Mutating an antibody Fv against a bacterial DUF4143 domain-containing protein

Target sequence: MLGHPVAGGSWEGFVIESLIAAAPDGSAANFYRTAAGAEIDLVMTMPGGAIWVYEIKRSLSPKLERGFHHACEDLKPARRTVIYAGTEAYPLSQDIMVMSLREAAQILRGAAQS

Starting Fv: VH: EVKLQESGPGLVAPSQSLSITCTVSGFSLSLSSVNWVRQPPGKGLEWLGMIYPFGSTNYNSALKSRLSISKDNSKSQVFLKMNSLQTDDTARYYCARIEQSGESGFIAYWGQGTSVTVSS VL: DIELTQSPASLAVSLGQRATISCRASKSLLALGRSKLFWYQQKPGQPPKLLIYLASNRASGVPDRFWGSGSGTDFTLNIHPVEEEDAATYYCQHNGGLPFTFGAGTKLEIK

Backbone model:
Amino acid sequence: MLGHPVAGGSWEGFVIESLIAAAPDGSAANFYRTAAGAEIDLVMTMPGGAIWVYEIKRSLSPKLERGFHHACEDLKPARRTVIYAGTEAYPLSQDIMVMSLREAAQILRGAAQS
Amino acid sequence: EVKLQESGPGLVAPSQSLSITCTVSGFSLSLSSVNWVRQPPGKGLEWLGMIYPFGSTNYNSALKSRLSISKDNSKSQVFLKMNSLQTDDTARYYCARIEQSGESGFIAYWGQGTSVTVSS
Amino acid sequence: DIELTQSPASLAVSLGQRATISCRASKSLLALGRSKLFWYQQKPGQPPKLLIYLASNRASGVPDRFWGSGSGTDFTLNIHPVEEEDAATYYCQHNGGLPFTFGAGTKLEIK
Repeated sequence: MLGHPVAGGSWEGFVIESLIAAAPDGSAANFYRTAAGAEIDLVMTMPGGAIWVYEIKRSLSPKLERGFHHACEDLKPARRTVIYAGTEAYPLSQDIMVMSLREAAQILRGAAQS
Repeated sequence: EVKLQESGPGLVAPSQSLSITCTVSGFSLSLSSVNWVRQPPGKGLEWLGMIYPFGSTNYNSALKSRLSISKDNSKSQVFLKMNSLQTDDTARYYCARIEQSGESGFIAYWGQGTSVTVSS
Repeated sequence: DIELTQSPASLAVSLGQRATISCRASKSLLALGRSKLFWYQQKPGQPPKLLIYLASNRASGVPDRFWGSGSGTDFTLNIHPVEEEDAATYYCQHNGGLPFTFGAGTKLEIK
């Protein structure tokens, strides 16, 4: 495990690519990072212009860092999601959901009707 | 207060190009999408396309080959360019900012529009 | 492309009565529990003004005599009681898929 430098980056990349593949036609994907330390792993701009953000964590008990909260103050996203390695979906806070990649991808495919 | 103001050439000859500038205030282009919509005289509304906060664009497929939308965030300006104009491109051209609620974005703030006539 | 069919094309309504304007989509606009349907009012010489978003939510500053209803493919805009200032053309618009399109409009006149 320690001898495999792609483990963390590989999974994060797989998650990002899977979310992009599930997104509606006309979606745009970016990462967000500022010199001031604001950071979001994936910013998805939906075809109507709404901003959805994703943070990707390997932990079964994910925690969000200060940089994510600062980035949300900048971007004011309509939807905030944490992708983790577990299977259950639950609210991390009032406006932040934790879920599996499978469930997040299903939500993105459901948004394609719109 | 959110404001959008379109500025264009007024009169354009057929086969020429149209350039319209949308100057915005009260919000940041780095954080908001902007749409372009046109309305021929006495007729309905046609969505042309949009530019996202990070610069990606979507265009109405019927017009895609002739349209280009770009912006300069530091100048608070969005640009519409349309090539190969014909007389049926005569319309009032609007830029408009979205608002978002839940997972959806929708056009909420409109400029006054600028009239463009395509004539010889 | 998703087509929006508005009816009627025009109507004349007496002050204080109800105006009902219909919009039908060629495909369902329902996604994630919400219908991506919007209503705009446009008076001569003015830009469109948002009245209703996501089928039934009034935009800020819109009086409660305007309300939208419907889901999926069939939507209505209601105005009751109709006031003099409501004389305008009303458009439905969808974000259900690219390209985004508008209905042909419904002209409301006050008798």

The site on this DUF4143 domain-containing protein centred on the P47–G49 turn and its neighbouring strands. The heavy chain reached from the G26 loop across to D74–A78, while the light chain met the turn and the helix carrying I107 and A111. Numbering is sequential along each chain, rather than by an antibody scheme. All mutations are in the Fv, and any other residue without a chain label is the target's. Every structure and binding outcome here was computed rather than measured. Each design was made from the best so far, the parent.

The first design was heavy-chain Y52H + N58W, both in CDR-H2. The tyrosine had lain against A28, T45 and P47 and hydrogen-bonded to the backbone of G26, M46 and P47. The asparagine had also bonded to the G26 backbone. The variant showed greatly reduced predicted binding. It gave no reliable pose, so lost backbone bonds are only a plausible explanation.

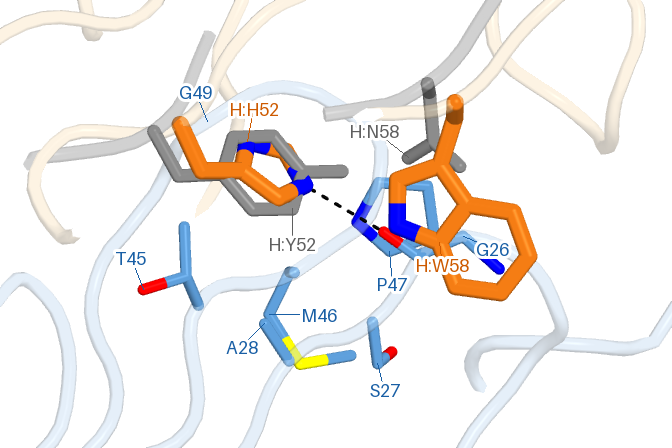
Heavy-chain Y52H + N58W near G26, A28 and P47, with old side chains gray, new ones orange and target residues blue. The close-ups each come from a single predicted structure, whose polar contacts are dashed; the description keeps to bonds found in a majority of the models.

Next came heavy-chain Y52R + S56T with light-chain G96A. Besides the same tyrosine, this replaced a serine that had grazed A28 and a glycine that had grazed S114. The predicted call was far worse. No trustworthy complex emerged, and the starting Fv remained the parent. A flexible, charged arginine may be a poor substitute for the ring, though it was not tested alone.

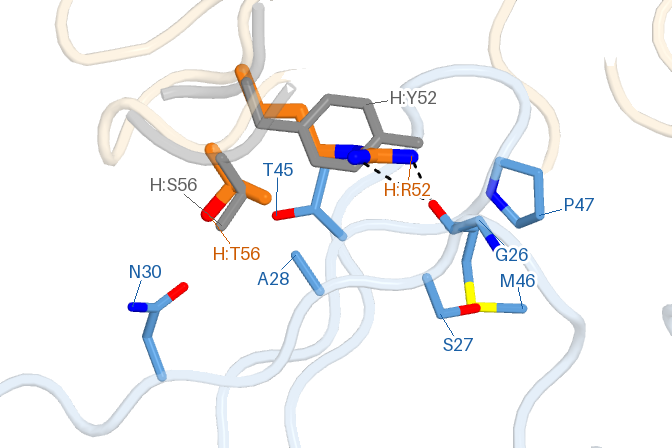
Heavy-chain Y52R + S56T beside G26, A28, N30 and P47.

In heavy-chain S56N + E103D, the serine near A28 changed along with a CDR-H3 glutamate that had rested on W52 and bonded to it through its own backbone. Predicted binding improved, and this design became the parent. The asparagine packed against A28, while the aspartate kept the W52 interactions and added a salt bridge to R79. The shorter acid probably placed its charge better, but either mutation could have supplied the gain. Heavy-chain Y52 also picked up G49 while losing A28 and its bonds to G26 and M46.

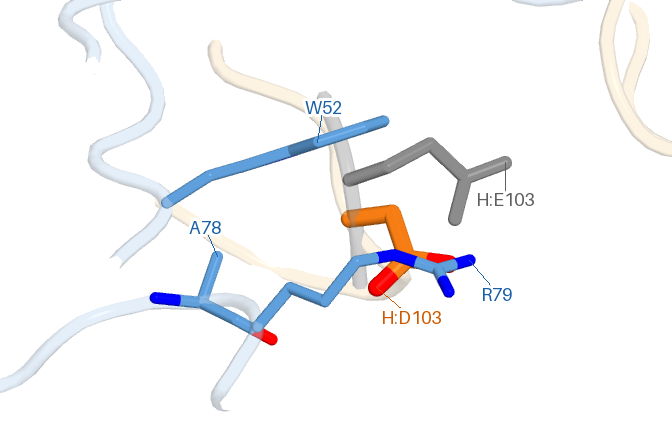
Heavy-chain E103D with W52, A78 and R79.

Heavy-chain F54Y + Q100M + D103T followed. The phenylalanine had covered N30, V43 and L75, and the aspartate had paired with R79. The glutamine had touched A50 and A78 and bonded to the backbone of I51 and K76. The modelled interaction lost much of the parent's strength, and its geometry was uncertain. Methionine lacks glutamine's amide and threonine lacks a charge, so missing polar interactions are a likely cause.

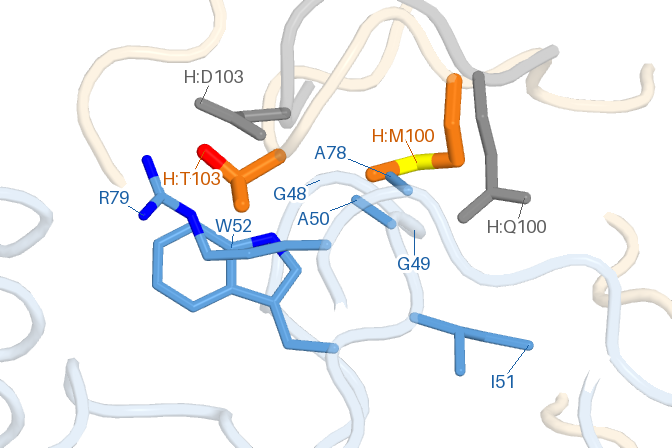
Heavy-chain Q100M + D103T laid onto the parent's pose, near I51, W52, A78 and R79.

Another design combined heavy-chain L31T with light-chain L32N + G97V. The heavy-chain leucine had touched L75, the light-chain leucine had sat against W52, I107, G110 and A111, and the glycine had just reached Q113. Judged against the parent, the set conferred improved predicted binding and was carried forward as the new parent. Light-chain N32 hydrogen-bonded to the I107 backbone and made a backbone-to-backbone bond with G110. Light-chain V97 leaned on Q113, heavy-chain M50 gained G48, and heavy-chain T31 made only glancing contact. Helix ends expose backbone groups that suit a small amide, which may explain part of the gain.

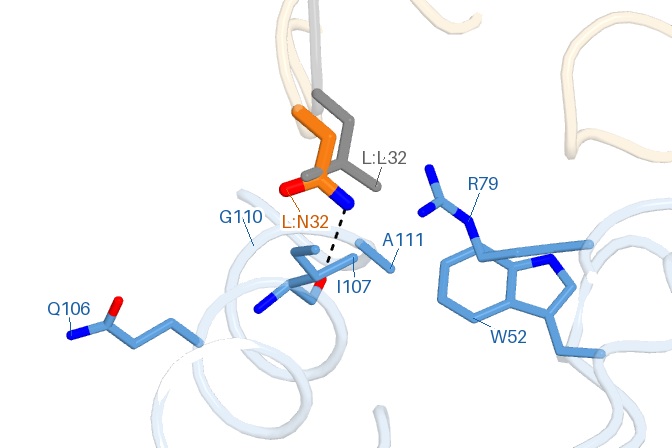
Light-chain L32N beside W52, I107, G110 and A111.

Heavy-chain F54H was then paired with light-chain S28R. The phenylalanine had nestled among N30, Y32, V43 and L75, whereas the serine had only skimmed Q113 and S114. Under these mutations, predicted affinity went down sharply. Without a dependable pose the cause is uncertain, but polar histidine probably suited that largely hydrophobic patch poorly.

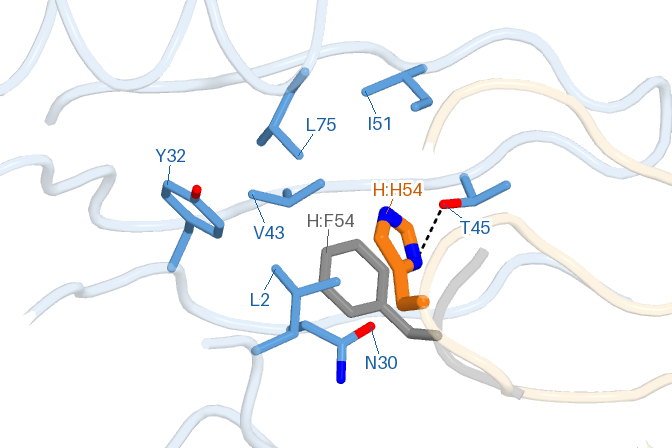
Heavy-chain F54H among N30, Y32, V43 and L75.

Heavy-chain N58S + light-chain A31Q replaced the asparagine bonded to G26 and an alanine resting on A111. This variant showed much weaker computed binding. The glutamine added a bond to the A111 backbone, but the serine hardly reached G26. Heavy-chain Y52 regained G26 and A28 while letting go of P47, and heavy-chain M50 lost G48. The new contacts apparently did not make up for those lost by CDR-H2.

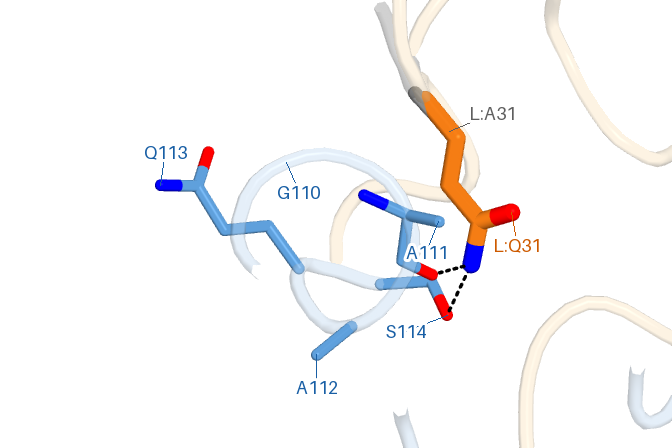
Light-chain A31Q alongside G110, A111 and Q113.

Heavy-chain F54M came with light-chain N32G + R34Y. These replaced the ring on the V43 patch, the asparagine holding I107 and G110, and an arginine close to the like-charged R79. The predicted call was worse. Methionine kept N30 and Y32 but lost V43 and L75, glycine retained only the backbone bond to G110, and tyrosine found no steady partner. Any relief of charge repulsion seems to have been outweighed by lost contacts.

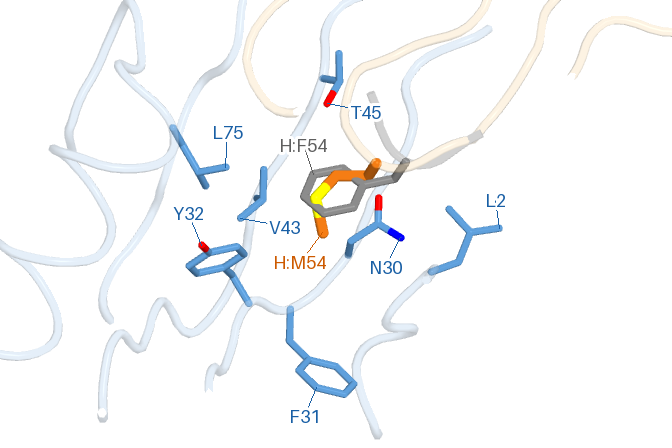
Heavy-chain F54M with N30, Y32, V43 and L75.

Heavy-chain S33L + G105L enlarged residues facing the turn, where the serine had brushed G49 and the glycine had brushed G48, G49 and A50. Predicted binding worsened greatly, and the Fv could not be placed with confidence. The leucines may have crowded a spot where the target backbone came close.

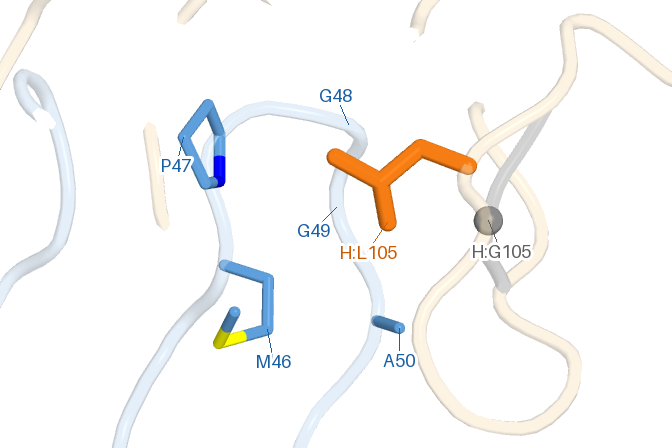
Heavy-chain G105L laid onto the parent's pose, beside G48, G49 and A50.

Heavy-chain Y52R + D103Y changed the tyrosine, by then on T45, P47 and G49, and the aspartate engaging W52 and R79. The modelled interaction lost a great deal of strength against the parent, leaving no reliable structure to inspect. Losing both the ring at the turn and the acid facing R79 was probably costly, although their effects could not be separated.

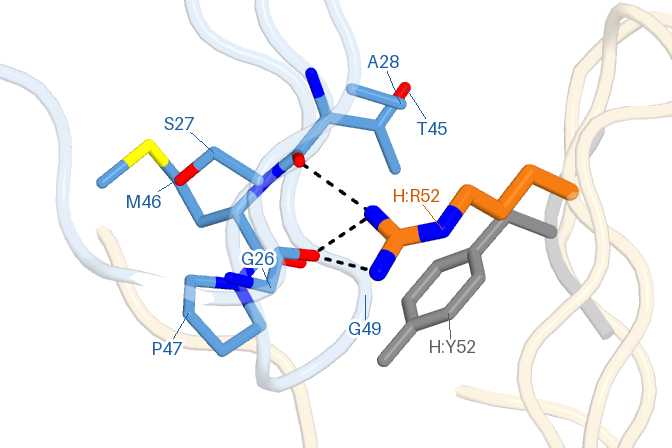
Heavy-chain Y52R near T45, P47 and G49.

Heavy-chain S33A + G105L with light-chain A31E altered the small residues bordering G49 and the alanine on A111. Judged against the parent, the combination conferred greatly diminished predicted binding. Its pose was unresolved. Both designs carrying heavy-chain G105L fared badly, which fits crowding at the turn without proving it.

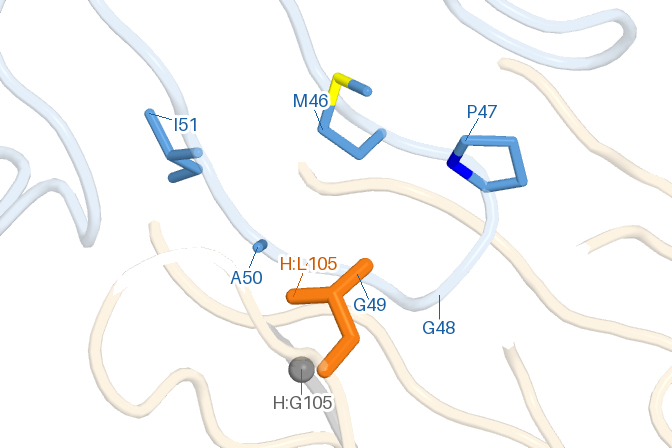
Heavy-chain G105L overlaid on the parent's pose, with the target's M46–I51 stretch.

Heavy-chain Q100F was combined with light-chain L30F + N32D. The glutamine had bonded to I51 and K76, the leucine had grazed Q113, and the asparagine had bonded to I107 and G110. Under these mutations, expected affinity went down steeply. Heavy-chain F100 lay on G49 and A50 without the glutamine's bonds, and light-chain F30 made no lasting contact. Light-chain D32 traded the helix end for a salt bridge to R79, while heavy-chain D103 lost its bond to W52. The added charge pair was apparently a poor exchange for those hydrogen bonds.

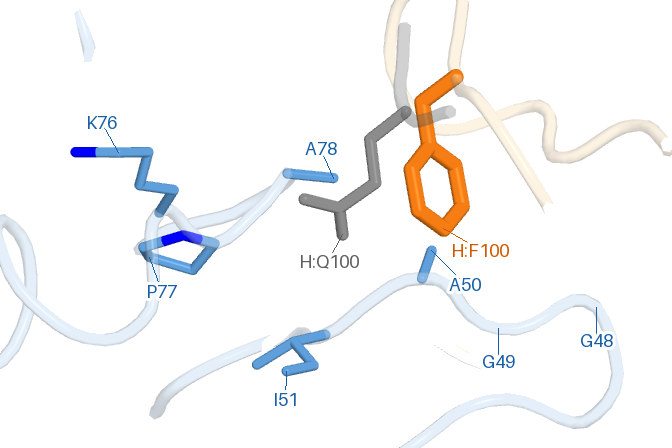
Heavy-chain Q100F beside G49, A50, I51 and K76.

Heavy-chain G105A with light-chain V97G + F100W replaced the glycine skirting the turn, the valine on Q113 and the phenylalanine on P47 and G48. The variant showed far lower predicted binding. Alanine pressed against G49 and A50, tryptophan kept only G48, and the new glycine scarcely met Q113. The pose shifted, costing CDR-H2 its contacts with Y32 and A28 and its bond to G26. Extra bulk around the turn may have levered the Fv out of position.

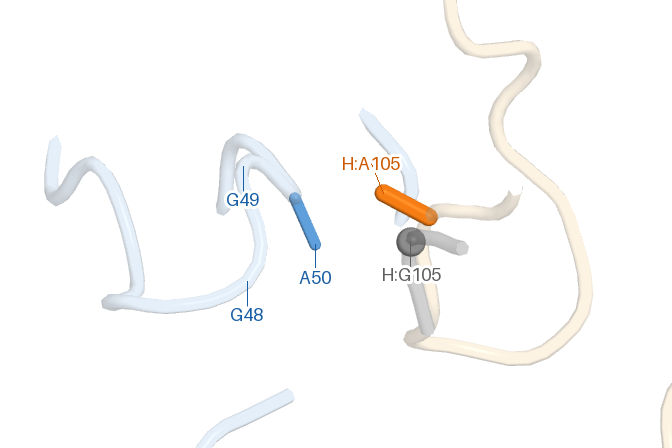
Heavy-chain G105A facing G48, G49 and A50.

Heavy-chain N58T + light-chain L30T changed the asparagine bonded to G26 and the leucine at the edge of Q113. The predicted call was far worse. Both threonines made only faint contact, and the G26 bond disappeared, as it had with serine. The light chain also lost its A111 packing and its G110 backbone bond. A short hydroxyl side chain probably could not match the amide's reach to G26.

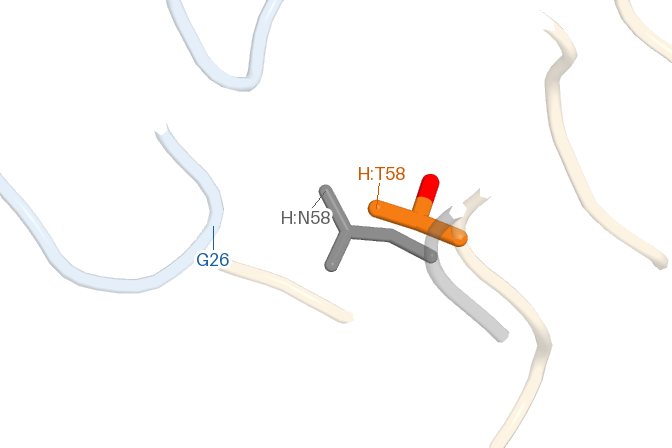
Heavy-chain N58T next to G26.

The best design overall was the fifth, carrying heavy-chain L31T + S56N + E103D and light-chain L32N + G97V. It was predicted to bind far better than the starting Fv, with a confidently modelled interface.

Its sequence: VH: EVKLQESGPGLVAPSQSLSITCTVSGFSLSTSSVNWVRQPPGKGLEWLGMIYPFGNTNYNSALKSRLSISKDNSKSQVFLKMNSLQTDDTARYYCARIEQSGDSGFIAYWGQGTSVTVSS VL: DIELTQSPASLAVSLGQRATISCRASKSLLANGRSKLFWYQQKPGQPPKLLIYLASNRASGVPDRFWGSGSGTDFTLNIHPVEEEDAATYYCQHNGVLPFTFGAGTKLEIK

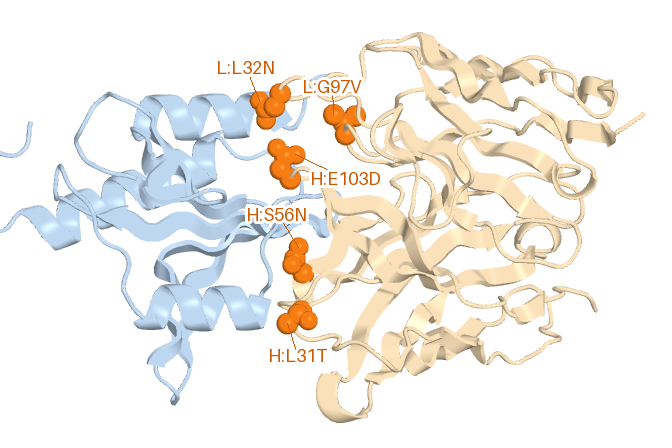
The whole final complex, with the target pale blue, the Fv pale orange and side chains that differ from the start as orange spheres.

The predictions favored a binder that fitted closely around the P47–G49 turn and offered amides to exposed target backbone. That meant heavy-chain N58 at G26, heavy-chain Q100 at I51 and K76, and light-chain N32 at the helix end. Aromatic rings supplied much of the packing, with heavy-chain Y52 and light-chain F100 on the turn and heavy-chain F54 on Y32, V43 and L75. A short acid, heavy-chain D103, suited R79, while heavy-chain N56 and light-chain V97 added contact at the edges.

The predictions disfavored designs that enlarged heavy-chain G105, swapped out those rings, removed the acid or gave up the backbone-binding amides, even when new contacts appeared elsewhere. Since every design changed several residues at once, each single-position preference remains an inference.